# Designing a nanobody against a Bacteroidia FAD-binding protein

The target is an FAD-binding FR-type domain-containing protein from Bacteroidia, possibly a single domain of it.

Target sequence: MATISKAKVLSIKEHGSEIREYTFLLEKNHYFEAGSFLQLTLEQKEEYTRWPDSRNFSIASAFSEAGTIKLVIEKVGVYTTRIFNELSVGSVCTVKYAFGDFLLPFFDKTAPVCCIAGGTGIAPILSFCEQLQREHQSNRLHVYYSFKNEAEQQGVEILKTMVPPSQLHLFCTRQALHNLPNRRMDWNDIQQSKLDLKQAHFYICGGESFTSYFRKNLNEVGAANIYTDEW

Starting nanobody, numbered sequentially: EVQLVESGGGLVQAGGSLRLSCAASGFTVSEAVTTWYRQAPGKEREWVAAIFPDGSTMYADSVKGRFTISRDNSKNTVYLQMNSLKPEDTAVYYCNVLIIESSGRVLDYWGQGTQVTVSS

Folding the sequences together gives this model.
Amino acid sequence: MATISKAKVLSIKEHGSEIREYTFLLEKNHYFEAGSFLQLTLEQKEEYTRWPDSRNFSIASAFSEAGTIKLVIEKVGVYTTRIFNELSVGSVCTVKYAFGDFLLPFFDKTAPVCCIAGGTGIAPILSFCEQLQREHQSNRLHVYYSFKNEAEQQGVEILKTMVPPSQLHLFCTRQALHNLPNRRMDWNDIQQSKLDLKQAHFYICGGESFTSYFRKNLNEVGAANIYTDEW
Amino acid sequence: EVQLVESGGGLVQAGGSLRLSCAASGFTVSEAVTTWYRQAPGKEREWVAAIFPDGSTMYADSVKGRFTISRDNSKNTVYLQMNSLKPEDTAVYYCNVLIIESSGRVLDYWGQGTQVTVSS
Repeated sequence: MATISKAKVLSIKEHGSEIREYTFLLEKNHYFEAGSFLQLTLEQKEEYTRWPDSRNFSIASAFSEAGTIKLVIEKVGVYTTRIFNELSVGSVCTVKYAFGDFLLPFFDKTAPVCCIAGGTGIAPILSFCEQLQREHQSNRLHVYYSFKNEAEQQGVEILKTMVPPSQLHLFCTRQALHNLPNRRMDWNDIQQSKLDLKQAHFYICGGESFTSYFRKNLNEVGAANIYTDEW
Repeated sequence: EVQLVESGGGLVQAGGSLRLSCAASGFTVSEAVTTWYRQAPGKEREWVAAIFPDGSTMYADSVKGRFTISRDNSKNTVYLQMNSLKPEDTAVYYCNVLIIESSGRVLDYWGQGTQVTVSS
């Protein structure tokens, strides 16, 4: 059963003009699995017998006893523009959580977790990384993350603290950055990991063409565990 | 080193008042989010009230109008004034502090708690 909670903005970190990382304090803090998403509404009501207009966002953090969550929000339309304009530090909105099946494998605590993310698709991957680090399982993480430019590299600094350096692969497609490939990530990049295709769990999150491309390639080589989440 | 020391708990009759204190060291309370939680025996920890850097506050519905959270920056201390106490308010009260680093990392700290007992 989903939980409805007030959420107060604690901080906003800007990644250029179109992407923001929001940190919220939840009034009602209930457990959620890493990779879950929530529904955010700007409509304030005394009771929510009918859930109002809202937007879905992956929770970009793992469960915390202190009741904080992070969202990575891209301005892509009217409602996200309202979010950018109406939610400042100290603002209150309402969230309903937790939903989704893009989750860490429940019964497999040892196999590699290979994450392939484009753009704001990094959001659920950040939650996985935080959860696995808490469980002392960061060595399972392999992260392939493609972003457009320096301003839109949300979460890179914190990824470097959670993912083994040899297992973190960053790609900047539209700007030359020091020590990073300046190109699109492709299937050959994933193949070089030499992960056991029958054991590893592959998590793909990004736009439709991005997810379709990597899912197709993983299927063709017989990967056993493929999970996708499209935005 | 961040430390939080709660005090001010005790035994009080229904309808009475208590003021809890959360004395902080190792950081500046006006730059952090301070939240009071409570936990009665056999129950889940419950959010009660929060005060934010800008001075704004939030309260759980069960305590609105009865409890007031406040901050004294000169003493680096956050208070919870509890009026019109009810037996249902009996719990261990915990102070929690959130500090958000420039990286976006959220650090949280908890006090050891102070017992509040409201007799009928």

All structures and outcomes here are computed rather than measured, and each effect comes from comparing predicted interfaces.

## 1. G104→N and D108→A

In the binder's CDR3, G104 makes a backbone hydrogen bond to target K70, and D108 rests against target A66. With G104→N and D108→A, the predicted association seems to improve, and this variant becomes the running best.

N104 keeps the backbone bond, packs against K13, and hydrogen-bonds to target S11, E21 and T23. A108 only grazes A66, while binder W110 gains contact with target E65. An amide can both donate and accept hydrogen bonds, which plausibly suits this polar patch, although neither edit is tested alone.

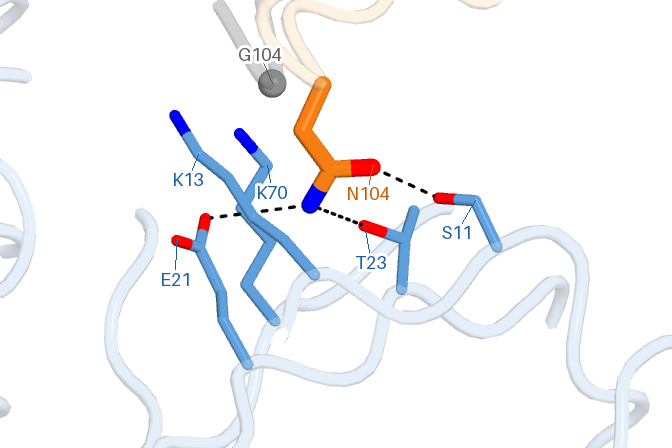
G104→N, with the old side chain in gray, the new one in orange, and target S11, K13, E21, T23 and K70 in blue. Each close-up shows one of several predicted models, with close polar atoms joined by dashes; the description keeps to bonds found in a majority of the models.

## 2. L98→V, S103→T and R105→L

In CDR3, L98 lies against target T68, S103 brushes K13 and E157, and R105 brushes K70. The triple mutant should, by prediction, bind more avidly than the running best, and takes its place.

V98 retains T68, while T103 and L105 remain peripheral. Binder N96 now meets target A66, and binder I100 reaches T23. The smaller valine may let the loop settle closer, and removing a positive charge near K70 may also help.

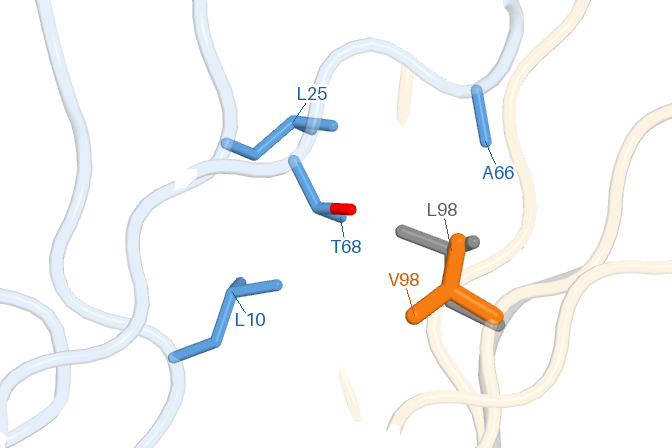
L98→V beside target L10, L25, A66 and T68.

## 3. F52→L, N104→I and V106→A

Binder F52, in CDR2, covers target K8, L10 and L25. In CDR3, N104 bonds to S11 and E21, and V106 contacts T68. This variant's predicted affinity decreases sharply, so it is discarded.

The nanobody shifts, leaving L52 and A106 with only glancing contacts and I104 against target M162. Hydrogen bonds from binder Y37 to the A66 backbone and from binder S56 to K8 disappear. Altering several anchors at once probably dislodges the pose.

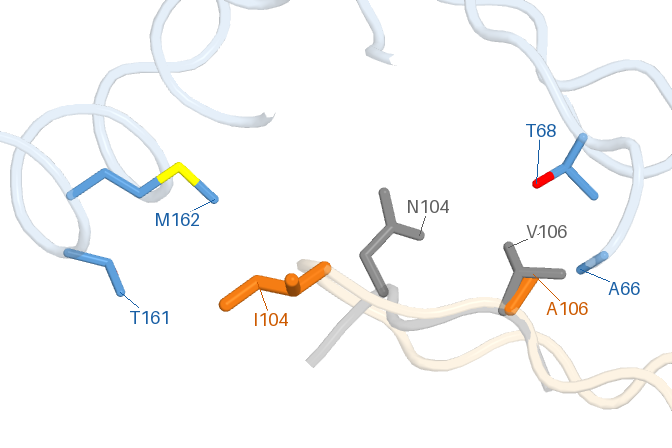
N104→I and V106→A near target A66, T68, T161 and M162, with the old binder laid onto the new pose.

## 4. M58→D, Y59→N and N96→Y

In CDR2, M58 leans on target K8 and Y59 skims E27, while CDR3's N96 touches A66. With these edits, the modelled association seems to deteriorate greatly, and the running best stands.

The model cannot place this variant reliably, so no contacts explain the result. Aspartate may be a poor substitute for methionine along the lysine's hydrocarbon stem, or tyrosine may be too bulky beside A66.

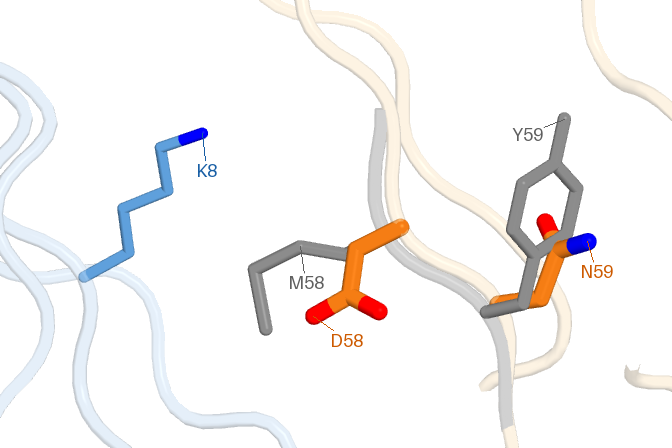
M58→D and Y59→N near target K8, with the variant laid onto the earlier design's pose.

## 5. V33→T and P53→S

V33, in CDR1, contacts target L10, whereas P53, in CDR2, has no lasting partner. The double mutant is expected to bind about as well as the running best, and is not carried forward.

T33 still meets L10, probably because threonine shares valine's branched shape. S53 remains free of steady contacts, and binder N96 loses A66 at little apparent cost.

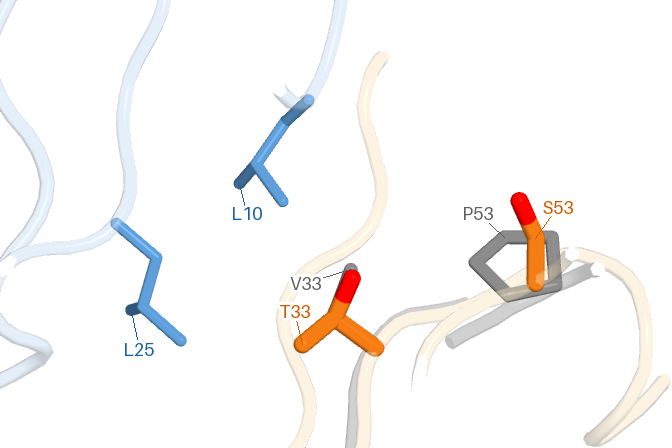
V33→T and P53→S near target L10 and L25.

## 6. V33→T and F52→V

Binder V33 touches target L10, and binder F52 spans K8, L10 and L25. This variant's computed affinity falls steeply, and the edits are dropped.

T33 keeps L10 and N96 again loses A66, as in the previous variant. That points to V52, which holds K8 and L10 but misses L25. Valine seems too short to replace the ring's packing and offers no other interaction in return.

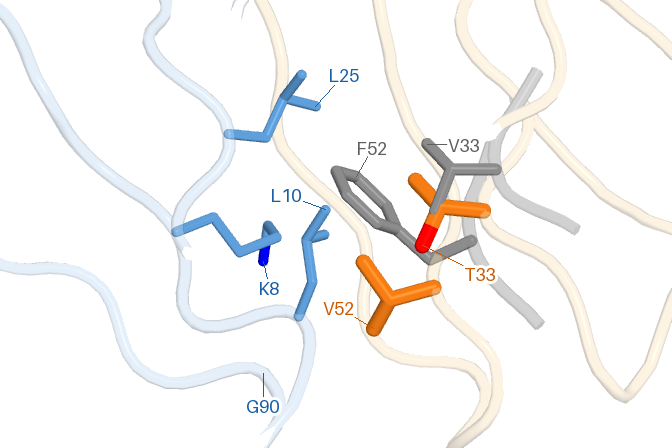
F52→V and V33→T with target K8, L10, L25 and G90.

## 7. V98→L and E101→T

Within CDR3, V98 sits against target T68, and E101 makes no consistent contact. With V98→L and E101→T, the predicted association seems to deteriorate, leaving the running best unchanged.

L98 still touches T68, and T101 finds no partner. The N96–A66 and I100–T23 binder–target contacts, which arrived with V98, both vanish. This suggests that the longer leucine props the loop away from the surface.

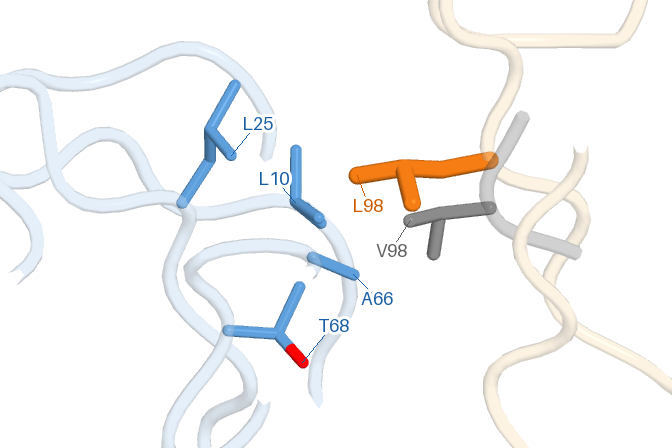
V98→L beside target L10, L25, A66 and T68.

## 8. F52→Y, N96→S and V106→N

Binder F52 lies over target K8, L10 and L25, while CDR3 residues N96 and V106 touch A66 and T68, respectively. The triple mutant should, by prediction, bind far less avidly than the running best, and is set aside.

No dependable pose emerges. The edits at 52 and 106 put polar groups at packing sites, which could be costly, but the cause is unresolved.

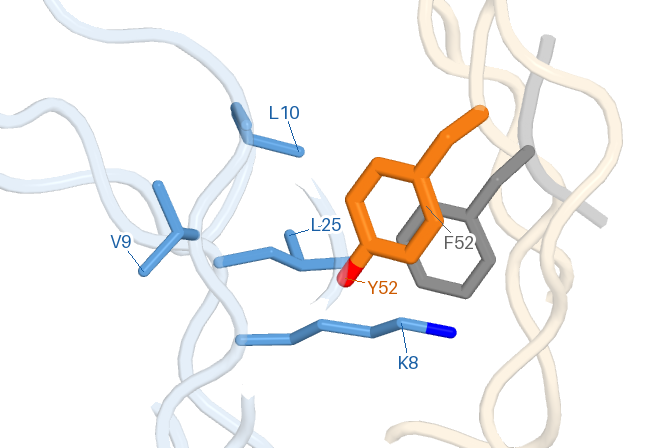
F52→Y near target K8, V9, L10 and L25.

## 9. N96→L and N104→L

Binder N96 contacts target A66. Binder N104 packs against K13 and bonds to S11, E21 and K70. This variant's modelled affinity decreases greatly, so neither edit is kept.

L96 retains A66, but L104 abandons the polar patch for target I158. Binder F52, I100 and V106 lose L25, T23 and T68, respectively. Leucine's side chain cannot hydrogen-bond, so position 104 is the likelier cause, echoing the earlier isoleucine variant.

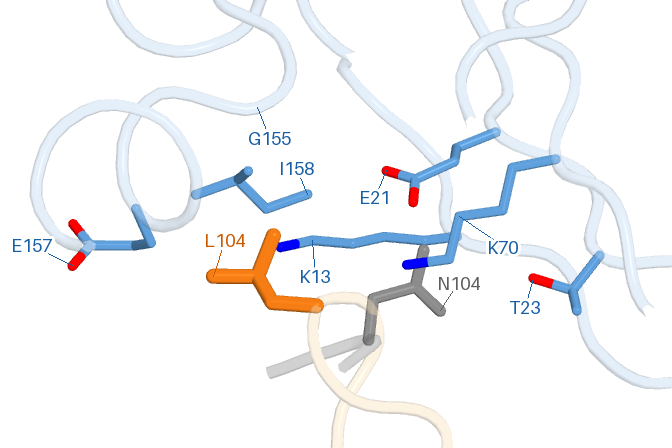
N104→L with target K13, E21, T23, K70 and I158.

## 10. V98→N and I100→K

In CDR3, V98 meets target T68, and I100 lies across L10, S11 and T23. With these edits, the computed association seems to deteriorate severely, and the running best remains.

The variant has no trustworthy placement. Both edits remove hydrophobic packing surface, and lysine may be unwelcome near the target's own lysines.

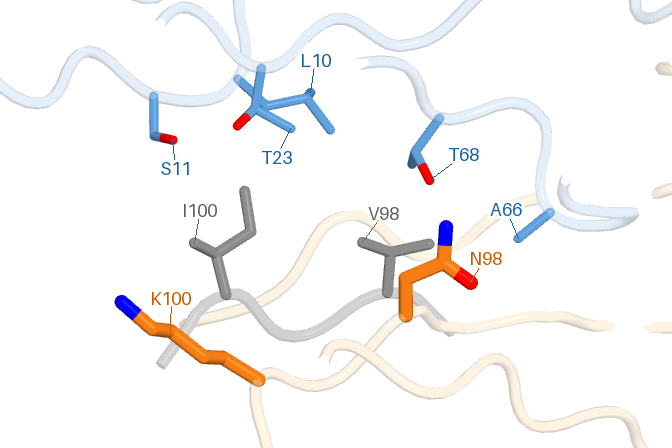
V98→N and I100→K near target L10, S11, T23, A66 and T68, with the variant laid onto the earlier design's pose.

## 11. V33→T and E101→T

CDR1's V33 rests on target L10, and CDR3's E101 has no regular partner. The double mutant is predicted to bind more avidly than the running best, and replaces it.

T33 keeps L10, and T101 still makes no steady contact, so the contacts do not explain the gain. Neither edit is isolated, but the result strengthens the suspicion that leucine caused the loss in variant 7.

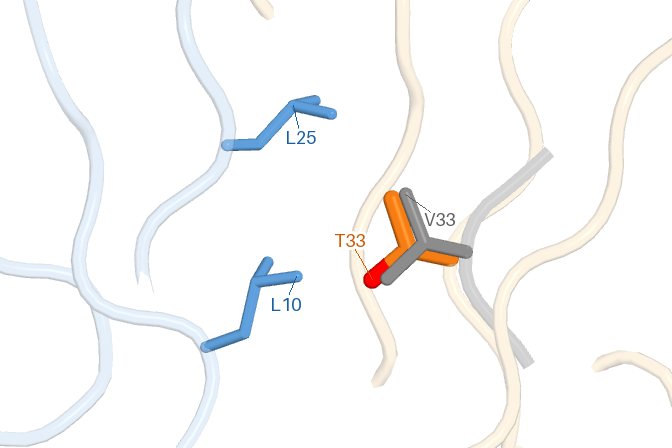
V33→T beside target L10 and L25.

## 12. F52→D and N104→H

Binder F52 covers target K8, L10 and L25, while binder N104 engages S11, K13, E21 and K70. This variant's predicted affinity is roughly maintained, and the running best is retained.

The pose shifts. D52 forms a salt bridge with K8, and H104 keeps the K13 packing and K70 backbone bond. Binder T35 picks up L25, and binder Y37 moves its hydrogen bond from the A66 backbone to that of L26. These new interactions apparently offset the loss of the ring and of the bonds to S11 and E21.

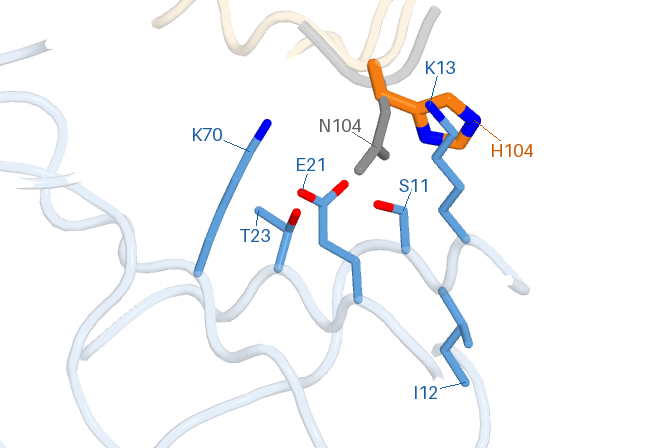
N104→H with target S11, K13, E21, T23 and K70.

## 13. F52→Y and S56→Q

In CDR2, F52 packs against target K8, L10 and L25, and S56 hydrogen-bonds to K8. With F52→Y and S56→Q, the modelled association seems to deteriorate drastically, and both edits are discarded.

As with the other Y52 variant, no reliable pose is found. The added hydroxyl may not fit, although the longer glutamine could also disturb the bond to K8.

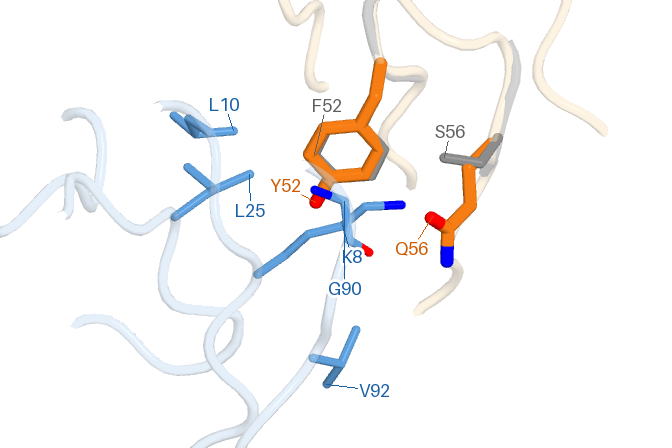
F52→Y and S56→Q near target K8, L10 and L25, with the variant laid onto the earlier design's pose.

## 14. F52→P, I100→V and L105→I

Binder F52 spans target K8, L10 and L25. In CDR3, I100 contacts S11, and L105 grazes K70. The triple mutant is expected to bind much less avidly than the running best, and is not kept.

P52 reaches only K8, V100 merely brushes S11 and T23, and I105 stays peripheral. Binder M58 loses K6, and N104 loses its bond to S11. Reduced packing probably loosens both loops, and proline may also distort CDR2.

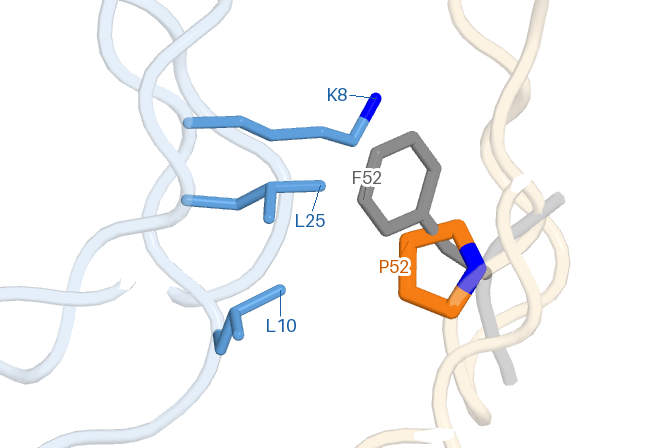
F52→P near target K8, L10 and L25.

## What the target wants from a binder

The overall best is variant 11, whose confidently modelled interface is predicted to be far better than the starting one. It carries V33→T, L98→V, E101→T, S103→T, G104→N, R105→L and D108→A.

Final sequence: EVQLVESGGGLVQAGGSLRLSCAASGFTVSEATTTWYRQAPGKEREWVAAIFPDGSTMYADSVKGRFTISRDNSKNTVYLQMNSLKPEDTAVYYCNVVIITSTNLVLAYWGQGTQVTVSS

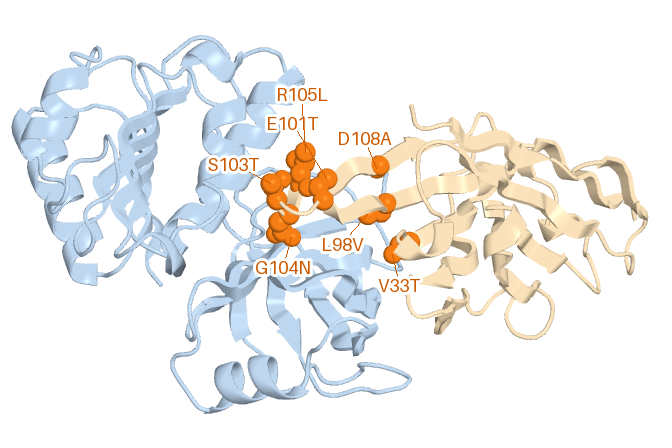
The final complex, with the target in pale blue, the binder in pale orange, and side chains that differ from the start as orange spheres.

The predictions favor phenylalanine at binder position 52, covering target K8, L10 and L25, with T33, S56 and M58 in support. At 104 they favor asparagine, hydrogen-bonding to target S11 and E21 beside K13. The D52/H104 pair offers a comparable alternative in a shifted pose.

Elsewhere in CDR3, they favor compact valines at 98 and 106 against target T68, and isoleucine at 100 against S11. The binder's framework completes the interface, with Y37 bonding to the A66 backbone, W47 against E27, and W110 against E65 and A66.

The predictions disfavor variants with leucine, valine, proline or tyrosine at 52, aliphatic side chains at 104, leucine at 98, or polar replacements at 98, 100 and 106. Because every variant combines edits, these single-position preferences remain inferences.